# Minibinder mutations against a DUF1203 domain-containing protein

The target is a DUF1203 domain-containing protein from Roseobacteraceae.

Target sequence: MSYRITGLSPAPFTSLFGLSDAALAAQGAERVIADAPNCYPDRITMRDAEVGESLLLLNYQHQPASSPYQSSHAIFVLEGAETTYCAIDEIPPVMSHRLLSLRGFNAVDKIEDGRVVPGAEADATIRDMLDNDKIRYIHAHNAGHGCYAGLIERG

Starting binder: QERLTDEEFERYLRRALEAVAELPEEERDKRIKRVVKSFKYYFKGAPEEAVIEAARRFVEILRKERRR

All structures and binding outcomes here are computed predictions, with no experimental measurements behind them.

1. E8D/R11Q gives a large predicted loss against the starting design, with no reliable bound pose. At the start, binder E8 in the first helix rests against target S20 and D21 and hydrogen-bonds to the D21 backbone, while binder R11 forms a salt bridge with D21. Aspartate keeps a negative charge near that acid but has less reach, and glutamine removes the compensating positive charge. Either change could be responsible.

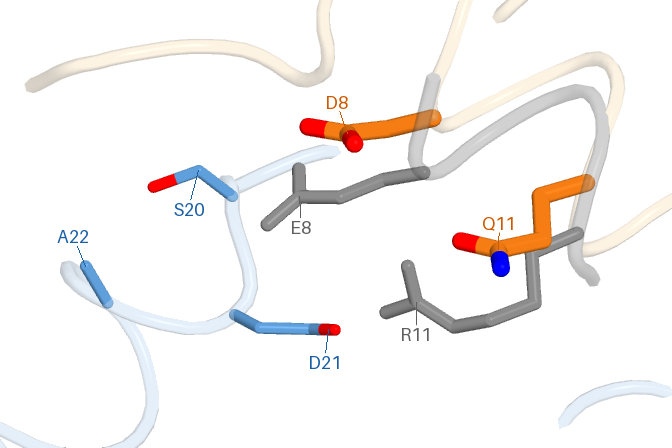
E8D/R11Q beside target S20, D21 and A22, with old side chains in gray, new ones in orange and target residues in blue. Dashes in these pictures mark polar contacts in a single prediction; the description keeps to bonds found in a majority of the models.

2. With Y42L/R66F, predicted affinity increases greatly. Binder Y42 in the second helix has no stable target contact, whereas leucine there packs against target E79 and may fit more easily than the ring. Binder position 66 makes no lasting contact in either form, though an effect through the fold cannot be excluded. Elsewhere, binder A19 meets target D35, while binder R34 and S38 lose contacts with target E53 and S54, respectively. Both mutations carry forward in the best design so far.

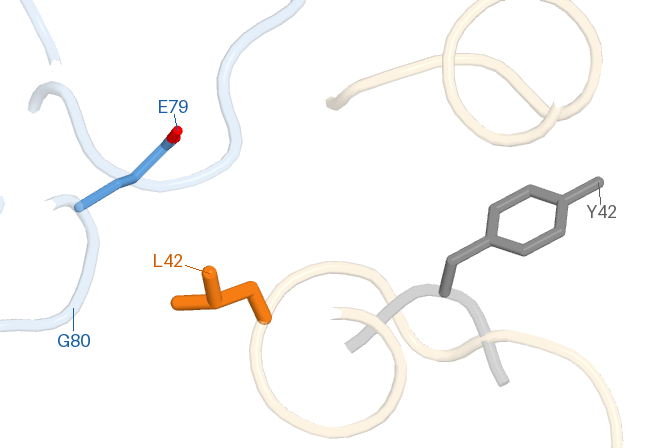
Y42L near target E79 and G80, with the old binder laid onto the new pose.

3. E8H/V20E brings a large predicted loss, and the binder can no longer be placed with confidence. Histidine replaces the carboxylate that hydrogen-bonds to the backbone of target D21. Binder V20 only grazes target V51, but glutamate there adds a negative charge near an acidic stretch of the target. Both are plausible costs, and neither mutation is kept.

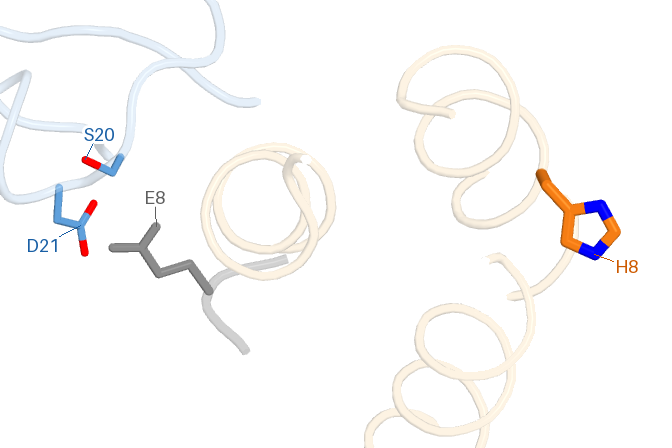
E8H beside target S20 and D21, with the candidate laid onto the earlier design's pose.

4. For L4M/Y12A, predicted affinity decreases sharply, leaving no dependable pose. Binder L4, in the N-terminal loop, bonds backbone to backbone with target G18, which methionine could also do. Binder Y12 hydrogen-bonds to target D21 and lies across target D21, R31 and I33. Alanine cannot cover that surface, so the missing ring is the likelier cause.

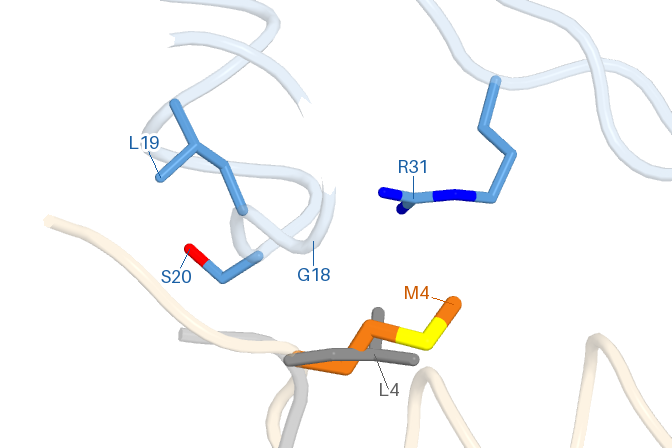
L4M near target G18, L19, S20 and R31, with the candidate superposed on the earlier pose.

5. E2K/L4V produces a large predicted loss. In the best design so far, binder E2 and L4 form backbone hydrogen bonds with target S20 and G18, respectively, and E2 also packs against S20. Reversing a charge and adding a branch close to the backbone might disturb this loop, but the candidate has no credible pose from which to tell.

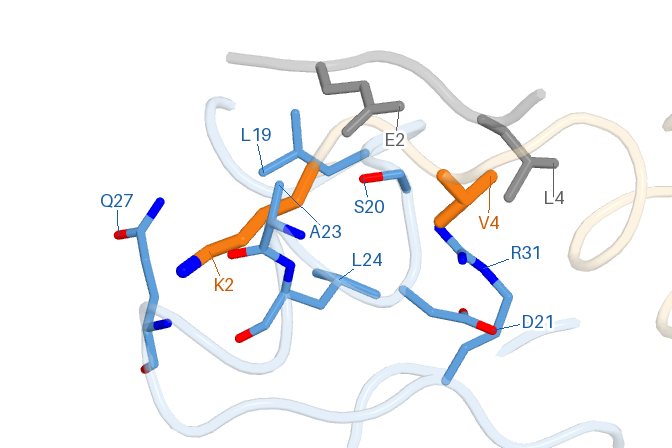
E2K/L4V overlaid on the earlier pose, among target residues including L19, S20, D21 and R31.

6. Predicted affinity decreases steeply with Q1H/L4H, and the binding pose becomes uncertain. Before the mutations, binder Q1 leans on target L19 and binder L4 pairs with the backbone of target G18. Histidine can form the same backbone bond, so any harm at position 4 may come from exchanging a flexible nonpolar side chain for a polar ring.

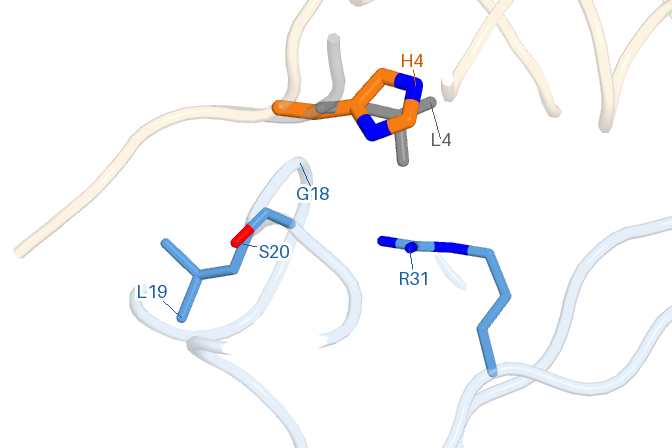
L4H with target G18, L19, S20 and R31.

7. R3D/E8D results in a large predicted loss, without a trustworthy complex. Binder R3 hydrogen-bonds to the backbone of target F17 and touches target G18. Aspartate removes that donor and brings more negative charge toward an acidic site. Binder E8 is also shortened, as in candidate 1, which casts suspicion on E8D without isolating it.

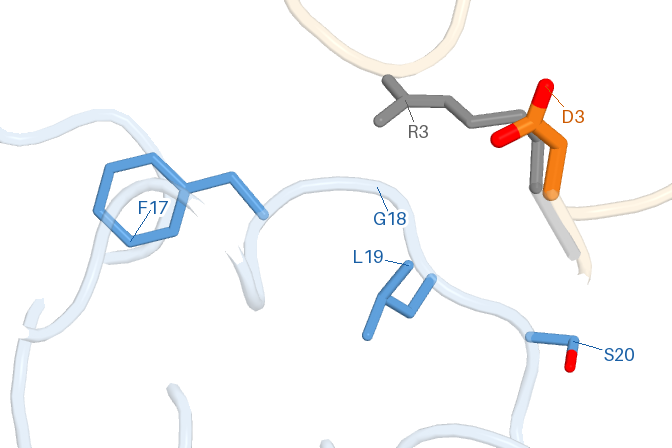
R3D alongside target F17, G18, L19 and S20.

8. R3K/R34N leaves predicted affinity about unchanged. Lysine only brushes target F17 through S20 and lacks the arginine's hydrogen bond to F17. Asparagine gives up binder R34's packing and salt bridge with target E50, making no stable contact of its own. Those arginine contacts therefore seem dispensable here. The best design so far remains candidate 2.

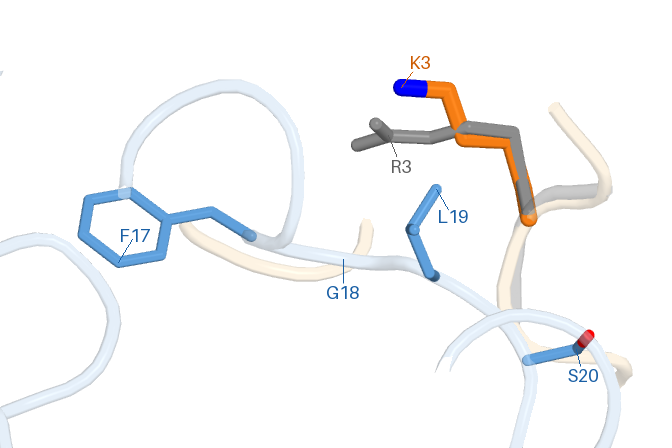
R3K next to the target loop from F17 to S20.

9. A large predicted loss follows E8Q/L42K, and no reliable pose emerges. Glutamine removes the like-charge pairing of binder E8 with target D21, but may accept the hydrogen bond from that residue's backbone less well. Lysine replaces the leucine lying against target E79. Both changes look electrostatically attractive, so the result suggests that charge matching alone is a poor guide.

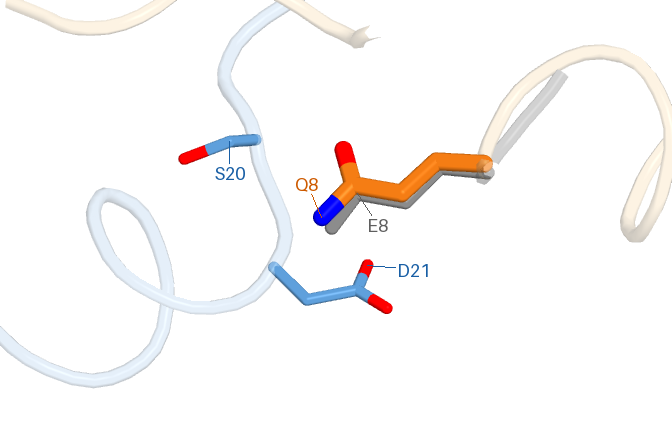
E8Q beside target S20 and D21.

10. A19L/K30R/R31S yields a predicted gain. Leucine keeps binder position 19 against target D35 and offers more surface. The salt bridge from binder R31 to target E50 disappears, with serine hardly reaching E50, but binder R30 forms one where K30 had no stable contact. Binder R34 and S38 also settle against target E53, and S38 regains its bond to the backbone of target S54. The second helix may sit better, although no single mutation can be credited. All three carry forward.

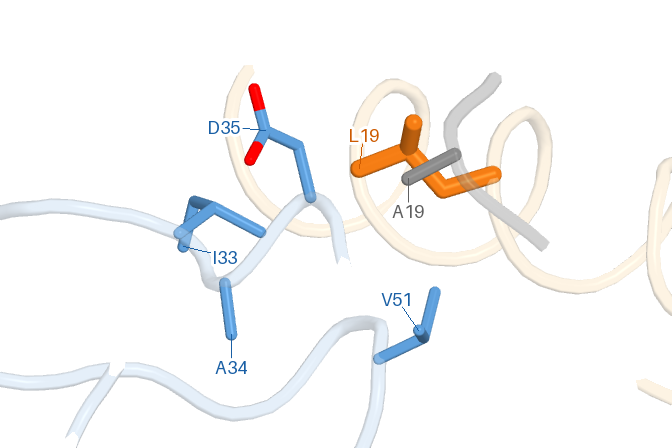
A19L with target I33, A34, D35 and V51.

11. With L4G/A16L, predicted affinity decreases greatly relative to candidate 10, and the pose is unresolved. Binder L4 by now packs against target G18 and R31; glycine removes that side chain and probably loosens the loop. Binder A16 sits against target G52, where there may be too little room for leucine.

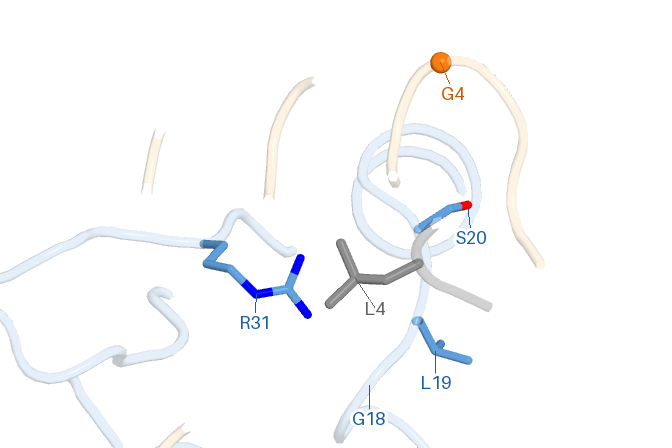
L4G near target G18, L19, S20 and R31, with the candidate placed on the earlier pose.

12. L19I/L23V/F39K gives a predicted loss. Binder I19 keeps the contact with target D35 and adds target I33 and V51, while binder V23 still meets V51. Binder F39 had packed against target I33 and S54, but lysine only skims target G52 through S54, a plausible source of the loss. Binder S38 also loses its bond to target S54, and binder L42 its contact with target G18. New contacts between binder Y41 and target E79 do not make up the difference.

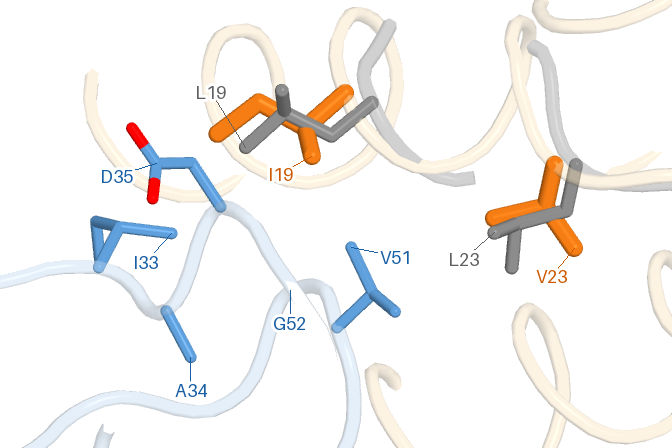
L19I/L23V near target I33, A34, D35, V51 and G52.

13. L19V/V35I/S38A leads to a large predicted loss. Binder V19 still touches target D35 and adds target V51, and binder I35 rests on target G52 as valine did. Alanine loses binder S38's packing on target E53 and its bond to target S54, and binder F39 leaves target I33. Since candidate 2 improves while losing the same hydrogen bond, these contacts do not fully explain so large an effect.

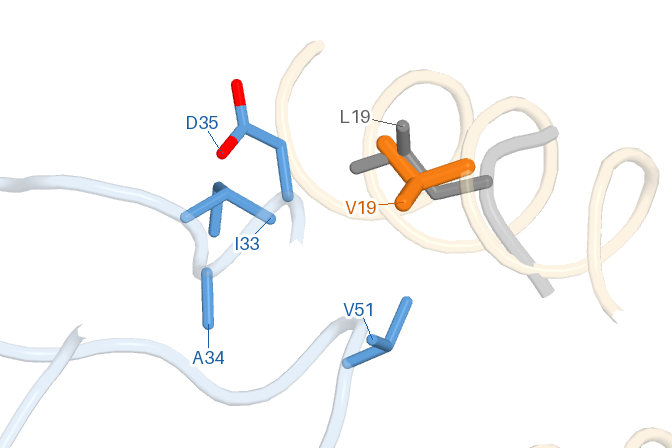
L19V with target I33, A34, D35 and V51.

14. Under Y12T/A16V, predicted affinity decreases sharply. Threonine keeps none of binder Y12's contacts with target D21, R31 and I33. Binder E8 also lets go of target S20 and the D21 backbone, and binder R3 of target G18. Binder V16 adds target I33 to its contact with G52, and binder R34 and K40 gain packing on target R47 and E82, respectively. Together with candidate 4, this suggests that the tyrosine ring helps seat the first helix.

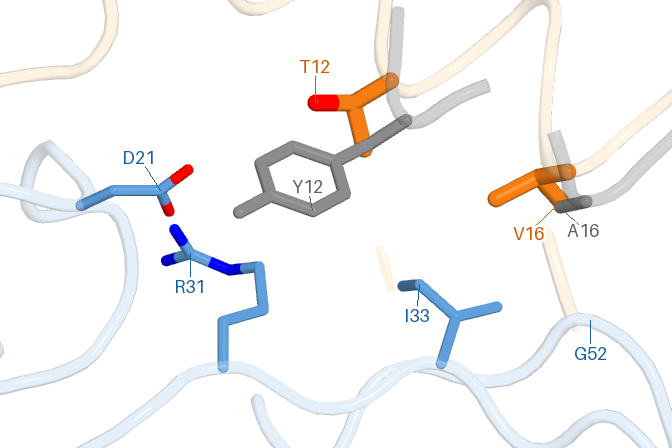
Y12T/A16V facing target D21, R31, I33 and G52.

15. E2H/R3H/Y12H is a predicted loss. Binder H2 retains the backbone pairing with target S20 and adds another bond to it, plus packing on target A23. Binder H3 loses the bond to target F17, much as the tolerated lysine did. Binder H12 still bonds to target D21 and touches target R31, but no longer packs on D21 or I33. The smaller ring may thus replace tyrosine only in part.

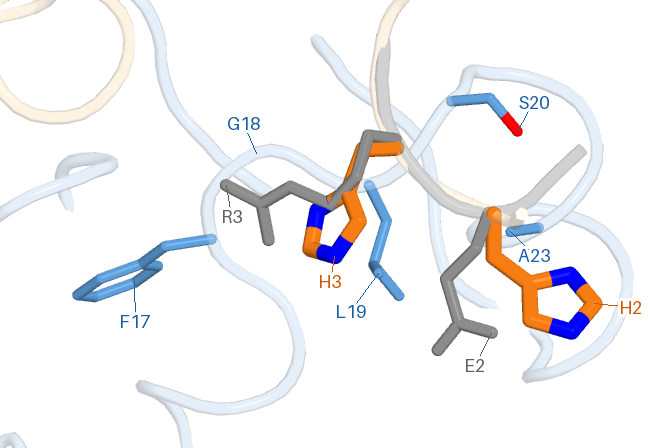
E2H/R3H along target F17, G18, L19, S20 and A23.

16. Predicted affinity increases with L4M/I52E, and both mutations are kept. Methionine preserves the backbone bond to target G18 and the packing on target R31, though not the packing on G18. Binder position 52, in the third helix, has no stable target contact before or after. Binder Y12 trades its bond to target D21 for one to the backbone of target G52 and meets target S54, while binder R30 adds packing on target E50. Binder R3 leaves target G18, and binder R11 loses its salt bridge to target D21. Which mutation drives this rearrangement is unclear, but the tolerance of methionine points to Y12A as the problem in candidate 4.

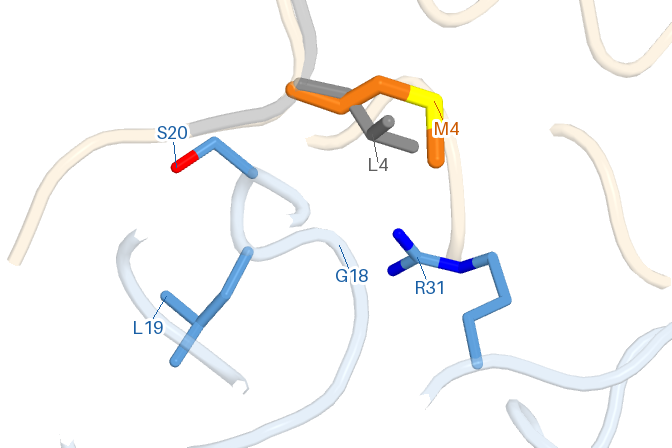
L4M with target G18, L19, S20 and R31.

Candidate 16 is the best design overall. It carries L4M/A19L/K30R/R31S/Y42L/I52E/R66F and shows a large predicted gain over the start, with a confidently modelled interface.

Final binder: QERMTDEEFERYLRRALELVAELPEEERDRSIKRVVKSFKYLFKGAPEEAVEEAARRFVEILRKEFRR

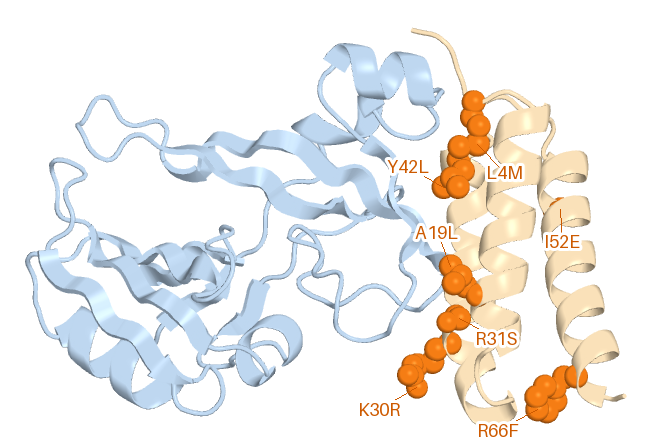
The whole final complex, with the target in pale blue, the binder in pale orange and side chains that differ from the start as orange spheres.

The predictions favor a binder whose N-terminal loop pairs backbone to backbone with target S20 and G18 through positions 2 and 4, with leucine or methionine at 4 reaching target R31. In the first helix, they favor glutamate at 8 to bond with the backbone of target D21 despite the like charges, tyrosine at 12 to cover target I33, alanine at 16, and leucine at 19 against target D35.

In the binder's second helix, the favored combination has arginine at 30 pairing with target E50, serine at 31 bonding to the backbone of target V51, valine at 35 over target G52, and phenylalanine retained at 39. Binder Y41, never varied, spans target F17, G80 and E82, while binder L42 lies against target S54 and E79. The arginine contacts at binder positions 3 and 34 appear less important.

Predicted losses accompany replacing binder E8, shrinking Y12, enlarging A16, putting glycine, valine or histidine at 4, using β-branched residues at 19, and placing lysine at 39 or 42. Each is seen only alongside other mutations, so these are inferred cautions. On this acidic surface, the predictions favor preserving backbone hydrogen bonds and close nonpolar packing over trading them for extra positive charge.